Researcher: An isoleucine near the end of a helix stands out at this site. It belongs to a SiaC family regulatory phosphoprotein domain-containing protein from unclassified Bacteroidota.

The target is: MKPLIIEPTFDTPEIVLDKQKGHFSFSGRSMPENPKEFFNPIIEWIDSYMKNPLNETHVIFKLEYFNTVSSRRIMEILEQFSELLNSGNKIKIDWYYEENDLDMKKAGEEFSIIVGIPIETLIVN

The starting nanobody is: QVQLQESGGGLVQAGGSLRLSCAASGSDISSDAAGWYRQAPGKQREFVAISSETLIYYAGSVKGRFTISRDNAKNTVYLQMNSLEPEDTAVYYCNVSVSNELYWGQGTQVTVSA

A model of the two together, with the target as the first chain:
């Protein structure tokens, strides 16, 4: 399975989805002008990954900002990964926030409730 | 350690009402995100509602009929369910996110007869 690697811009996050290396990360800012064009390849890649996932999947979110449209897409991505629990696979989700950005911390906690999986909130150093 | 105990489930006729309670012990949950889920037989667990300091939000299927609320003095989260339909039949679970842990109750059965 080929990795999906998207370089960051001011308006779009860096994406690293690499099964062979076991790296799954989303970092930066998310306010894409065309959200469907940006997120559809990511969602499709994850759909394909779910057909033969690793025994343990560790996903890292280091987002500085995301808008309302991105929030919905992030929720969809988290829901896709949560299906790993239905198949007996392990999932670990780390959600980073800046120490002075308690709103980002709360977003991670709210996502955990909404999608029904543990999300660990961690301070960026 | 947080422990959650649901109560208030039962059998009710369509159009009726029930109030579910989720009593927390082991930690004060007043400032934590809390929610309700349900699972019908043979179905996936389904989100119902969330309450946090900044957000109250409902699944589309229950919006306008269900109300999540809190009594922080009793460390308890509620789900008021009105205009119940047979499709609402499920085991209802509460959950709370506290200190990077997601805690679940044991569930309470709600059965809505036609």
């Amino acid at each position: 399975m080929k990795p999906l690697i998207i370089e960051p811009t001011f308006d779009t996050p860096e994406i690293v989805l690499d099964k062979q290396k076991g790296h799954f990360s989303f970092s930066g800012r998310s306010m894409p002008e065309n959200p469907k064009e940006f997120f559809n390849p990511i969602i499709e890649w994850i759909d394909s990954y779910m057909k033969n996932p690793l025994n343990e999947t560790h996903v890292i979110f280091k987002l500085e900002y995301f808008n309302t449209v991105s929030s919905r897409r992030i929720m969809e991505i988290l829901e896709q990964f949560s299906e790993l629990l239905n198949s007996g696979n392990k999932i670990k989700i780390d959600w980073y926030y800046e120490e002075n950005d308690l709103d980002m911390k709360k977003a991670g906690e709210e996502f955990s409730i909404i999608v029904g999986i543990p999300i660990e909130t961690l301070i960026v150093n | 350690q947080v422990q959650l105990q649901e109560s208030g489930g039962g059998l009710v006729q369509a159009g009726g009402s029930l109030r579910l309670s989720c009593a927390a012990s082991g930690s004060d949950i007043s400032s934590d995100a809390a929610g309700w889920y349900r699972q019908a037989p043979g179905k996936q667990r389904e989100f119902v509602a969330i309450s946090s300091e900044t957000l109250i939000y409902y699944a589309g299927s229950v919006k306008g009929r269900f109300t999540i609320s809190r009594d922080n003095a009793k460390n308890t989260v509620y789900l008021q369910m009105n205009s119940l339909e047979p499709e609402d039949t499920a085991v209802y679970y509460c959950n709370v996110s506290v200190s990077n842990e997601l805690y679940w109750g044991q569930g309470t059965q709600v059965t809505v007869s036609a």

How do they meet?

Modeller: All structures and outcomes here are predictions, not measurements. Numbering each chain sequentially, without an antibody scheme, that isoleucine is the target's Ile113. The binder's Ile50 and Ser97 rest against it, and framework Tyr37 hydrogen-bonds to its backbone. CDR2 meets target Lys106 and Glu110, while CDR3 runs along target Gly116 to Thr121.

Researcher: What does N100R in CDR3 do?

Modeller: Predicted binding is reduced. Arginine gains a salt bridge with target Glu120 but gives up asparagine's hydrogen bonds to target Thr121, which apparently matter more than the charge pairing.

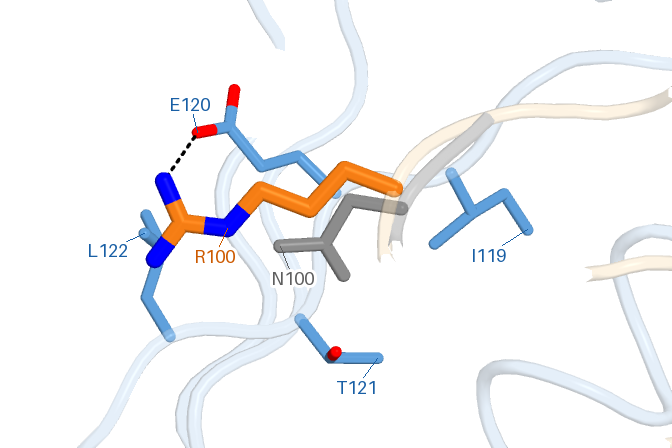
N100R near target Glu120 and Thr121, with the old side chain gray, the new orange and target residues blue. The close-ups each come from a single predicted structure, whose polar contacts are dashed; only those that persist from model to model count as bonds in the text.

Researcher: And S97F with N100E, both in CDR3?

Modeller: Computed binding goes down. The parent's Ser97 touches target Ile113 and its Asn100 bonds to target Thr121, but this design cannot be placed reliably, so its contacts are unknown.

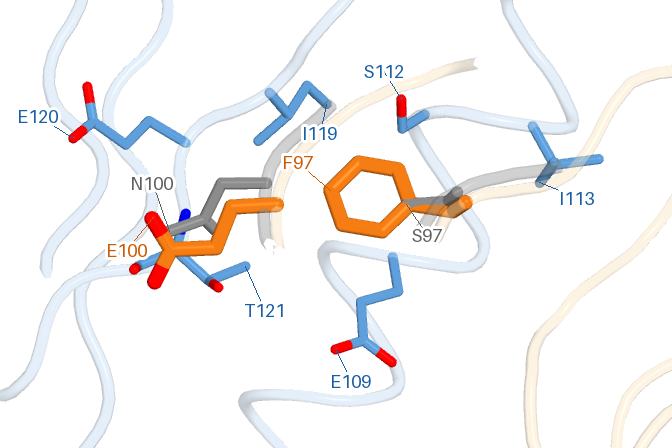
S97F and N100E with target Ile113, Glu120 and Thr121.

Researcher: What about A33V in CDR1 with E53D in CDR2?

Modeller: The modelled interaction gets weaker. Binder Ala33 only grazes target Glu109 and Ile113, while Glu53 forms a salt bridge with target Lys106. A shorter aspartate might not reach, but the new arrangement is uncertain and either change could be responsible.

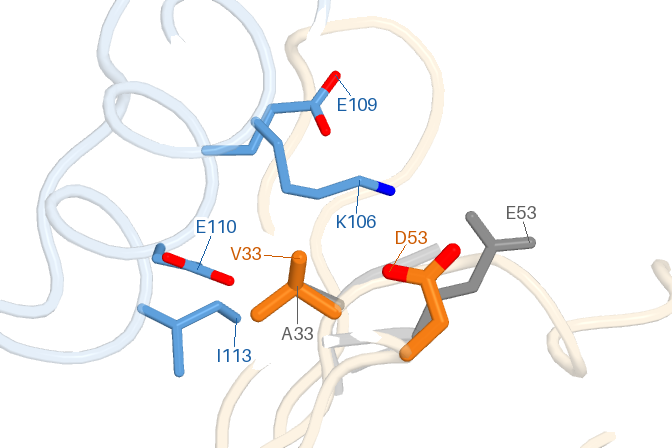
A33V and E53D with target Lys106, Glu109 and Ile113.

Researcher: How does G35A in CDR1 fare?

Modeller: Predicted affinity decreases sharply. Glycine just brushes target Ile113, and with alanine no dependable complex emerges. There may be no room for even a methyl group.

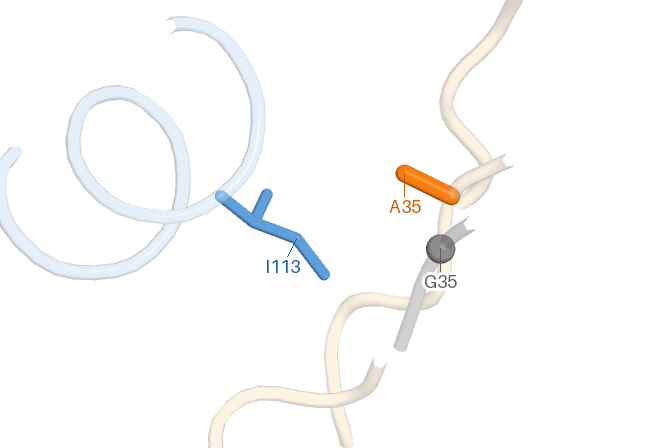
G35A beside target Ile113.

Researcher: And I50L in CDR2?

Modeller: Predicted binding is improved, and this design becomes the parent. Leucine touches the same target residues, Glu110, Ile113 and Ile114, while binder Tyr57 gains contact with Ile114. Moving the side chain's branch outward may let these hydrophobic surfaces fit more closely.

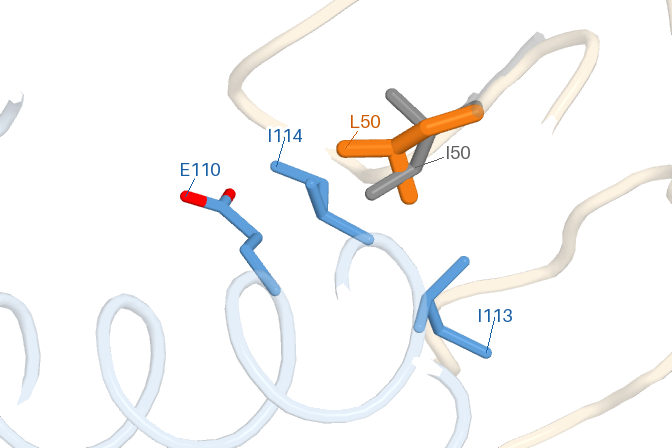
I50L with target Glu110, Ile113 and Ile114.

Researcher: What happens with S97Y?

Modeller: It is predicted to bind much more tightly and is carried forward. Serine touches only target Ile113. Tyrosine also lies against target Glu109 and Ser112, and hydrogen-bonds to the backbone of target Ile119. Its ring plausibly covers the helix while holding the hydroxyl within reach of the following loop.

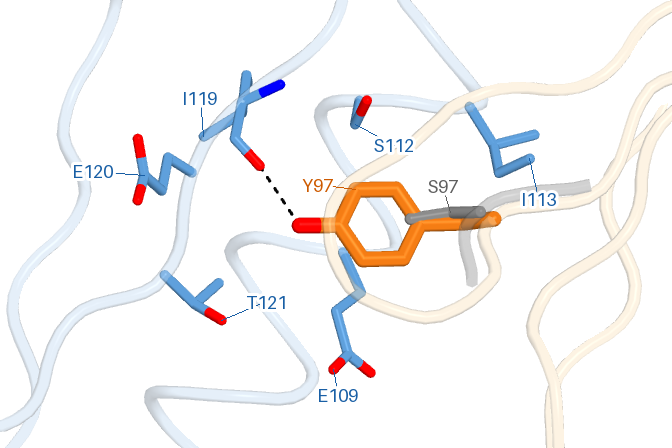
S97Y with target Glu109, Ser112, Ile113 and Ile119.

Researcher: And Y97L at that position?

Modeller: Computed binding goes down steeply, so tyrosine stays. Leucine keeps the helix contacts, but its nonpolar side chain cannot hydrogen-bond to target Ile119. Binder Leu102 also loses touch with target Pro118.

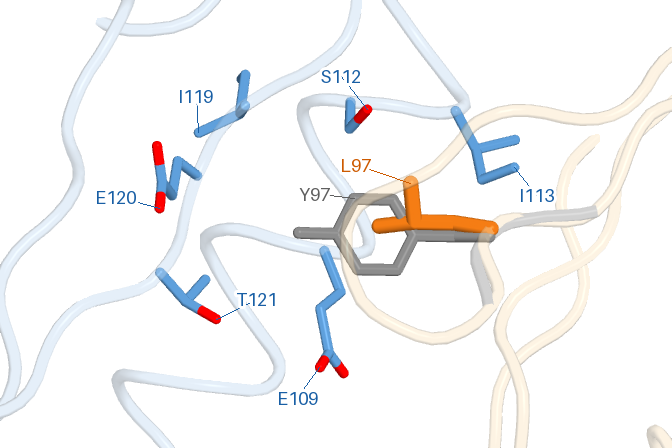
Y97L with target Ser112, Ile113 and Ile119.

Researcher: What about D32N in CDR1 with N100D?

Modeller: Predicted affinity increases, and both changes join the parent. Binder residue 32 makes no lasting contact in either form. Asp100 preserves the hydrogen bonds to target Thr121 but puts a negative charge beside target Glu120, and binder Tyr37 loses its packing against target Gly116. These contacts do not explain the gain, and neither change can be credited alone.

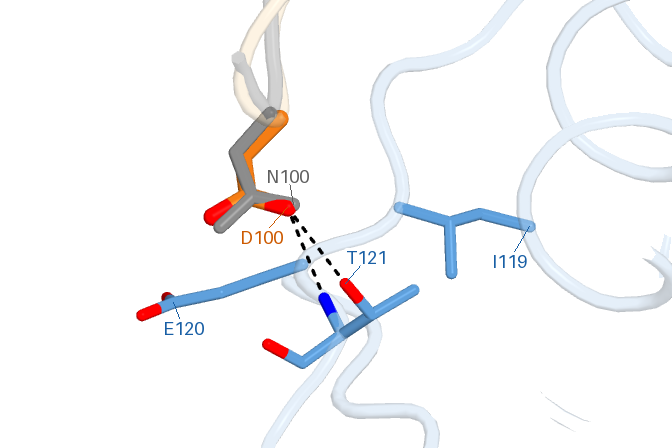
N100D with target Ile119, Glu120 and Thr121.

Researcher: How about D100T and L102P in CDR3?

Modeller: The modelled interaction gets far weaker, with no trustworthy placement. In the parent, Asp100 bonds to target Thr121, and Leu102 nestles among target Ser112, Ile113, Gly116, Ile117 and Pro118. Proline could shrink that contact and distort the loop, though threonine may contribute too.

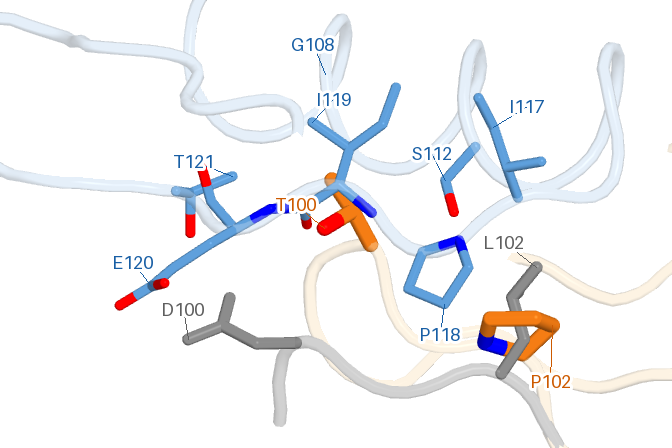
D100T and L102P laid onto the parent's pose, with target Pro118, Glu120 and Thr121.

Researcher: And D100E alone?

Modeller: Predicted binding is reduced. Glutamate still hydrogen-bonds to target Thr121 but no longer lies against target Glu120. Since the charge is the same, the extra length probably fits less well.

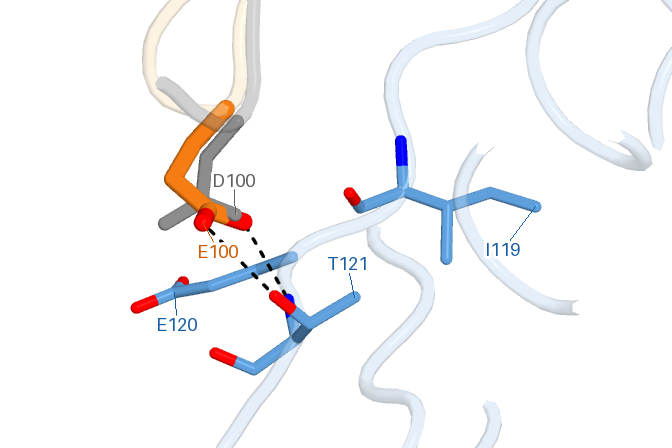
D100E with target Glu120 and Thr121.

Researcher: What does Y97L with L102N give?

Modeller: Predicted affinity decreases greatly, and the binder's position is unresolved. The design removes the hydroxyl available to target Ile119 and makes the residue beside target Ile117 and Pro118 polar. Y97L is already costly alone, so asparagine's share is unclear.

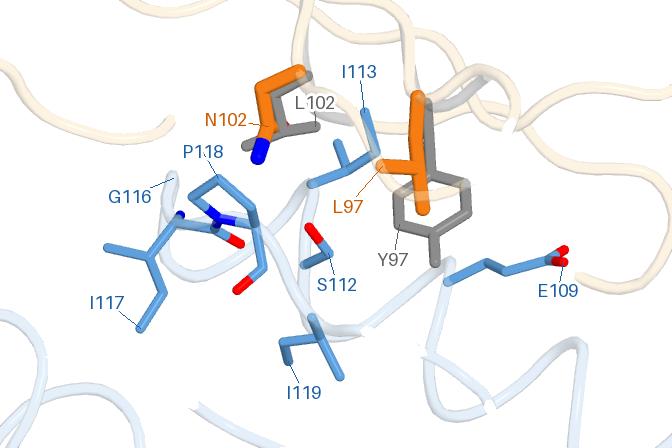
Y97L and L102N laid onto the parent's pose, with target Ile113, Pro118 and Ile119.

Researcher: And G35W with L50Y?

Modeller: That design is predicted to bind far more weakly. Large rings replace the glycine near target Ile113 and the leucine against target Glu110, Ile113 and Ile114. Crowding seems likely, although there is no reliable complex to confirm it.

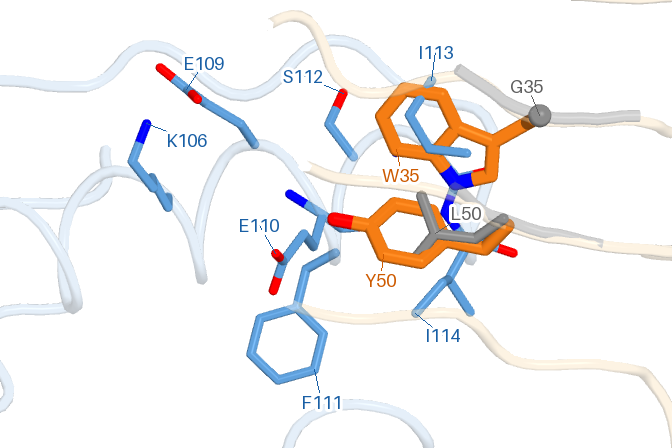
G35W and L50Y laid onto the parent's pose, with target Glu110, Ile113 and Ile114.

Researcher: How does Y97L alone fare now that the parent carries Asn32 and Asp100?

Modeller: Computed binding again goes down sharply. Leucine keeps the helix contacts without the bond to target Ile119. Binder Leu102 loses target Ser112, and Asp100 now sits near the like charge of target Glu109 instead of Glu120.

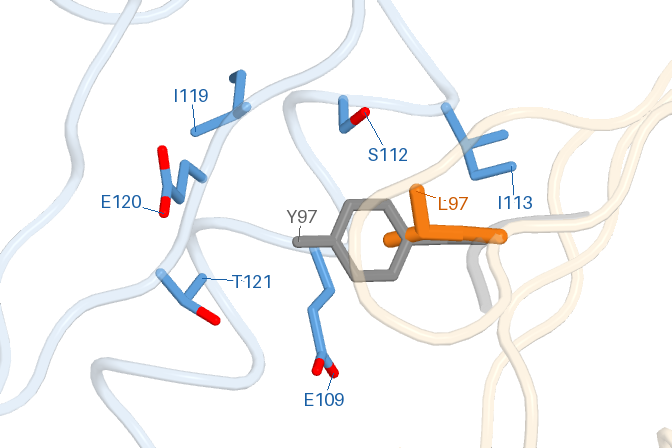
Y97L with target Glu109, Ile113 and Ile119.

Researcher: What about S52Y in CDR2 with L102F?

Modeller: Predicted binding is greatly reduced, and the binder docks differently. Ser52 hydrogen-bonds to target Glu110, whereas Tyr52 lands on target Gly116. Phe102 leaves the target's loop for its Glu110, Ile113 and Ile114. The original arrangement may be unable to accommodate one or both rings.

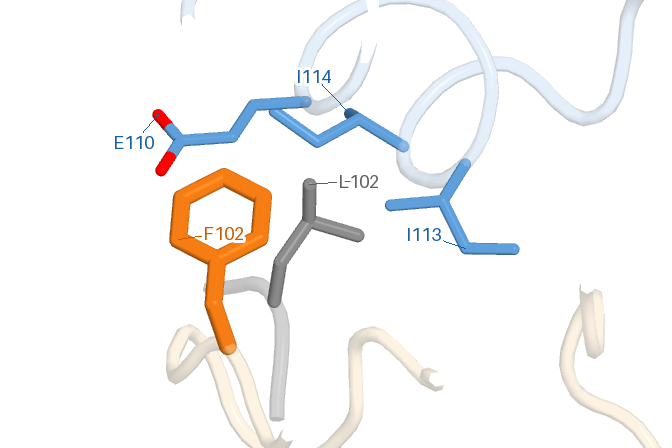
L102F with target Glu110, Ile113 and Ile114, the old binder laid onto the new pose.

Researcher: And S52H with N95L in CDR3?

Modeller: The modelled interaction gets much weaker. Leu95 settles against target Ile113, which asparagine only skims, and binder Ala33 joins it. But His52 meets target Gly116 instead of Glu110, binder Thr54 and Tyr37 lose hydrogen bonds to target Glu110 and Ile113 respectively, and binder Tyr57 leaves target Met75. The added packing apparently cannot compensate.

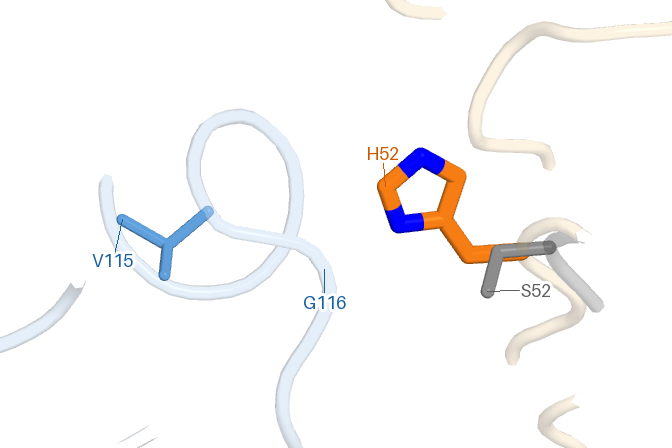
S52H with target Val115 and Gly116, the old binder laid onto the new pose.

Researcher: What happens with Y97L plus D100R?

Modeller: Predicted affinity decreases steeply. Arginine forms a salt bridge with target Glu120 and keeps a backbone hydrogen bond to target Thr121, but loses the side-chain one. Binder residue 97 loses target Ser112 and Ile119, and Leu102 loses target Ser112 and Ile113. Pairing the charges does not rescue Y97L.

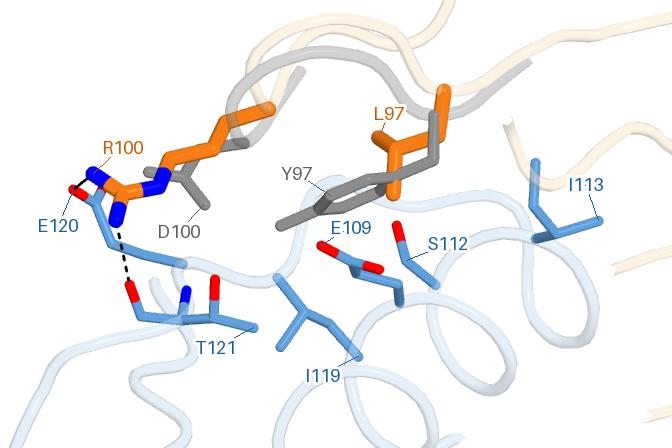
Y97L and D100R with target Ile113, Ile119, Glu120 and Thr121.

Researcher: And Y97K?

Modeller: It is predicted to bind much more weakly. Lysine retains tyrosine's helix contacts and even the hydrogen bond to target Ile119, although binder Leu102 loses target Ser112. That bond therefore seems insufficient, and the broad, rigid ring probably matters too.

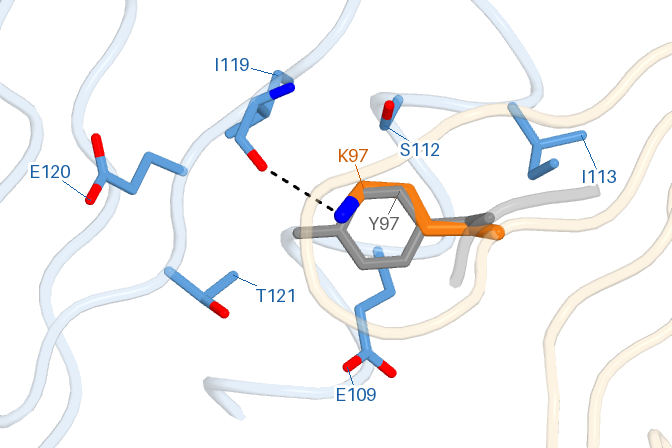
Y97K with target Glu109, Ser112, Ile113 and Ile119.

Researcher: Which design comes out best overall?

Modeller: The one carrying D32N, I50L, S97Y and N100D. Its predicted binding is greatly improved over the start, and its interface is modelled with confidence.

Its sequence is: QVQLQESGGGLVQAGGSLRLSCAASGSDISSNAAGWYRQAPGKQREFVALSSETLIYYAGSVKGRFTISRDNAKNTVYLQMNSLEPEDTAVYYCNVYVSDELYWGQGTQVTVSA

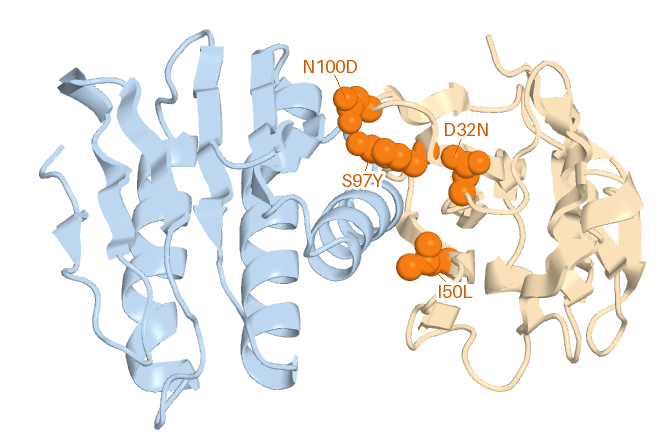
The final complex, with the target pale blue, the binder pale orange and the changed side chains as orange spheres.

Researcher: So what does this target want from a binder?

Modeller: The predictions favor close hydrophobic cover over target Ile113, Ile114 and the following loop, edged with hydrogen bonds. On the binder, that means tyrosine at 97, offering both ring and hydroxyl, and leucines at 50 and 102, supported by Phe47, Tyr57 and Trp104. Binder Tyr37 bonds to the target's backbone, small polar Ser52 and Thr54 hold target Glu110, and Glu53 pairs with target Lys106. At binder position 100, they favor a short aspartate or asparagine bonding to target Thr121.

They disfavor leucine or lysine at binder position 97, long charged side chains at 100, and even alanine in place of Gly35. Bulky residues at 52 and replacements for Leu102 also look risky, though that evidence comes only from paired changes.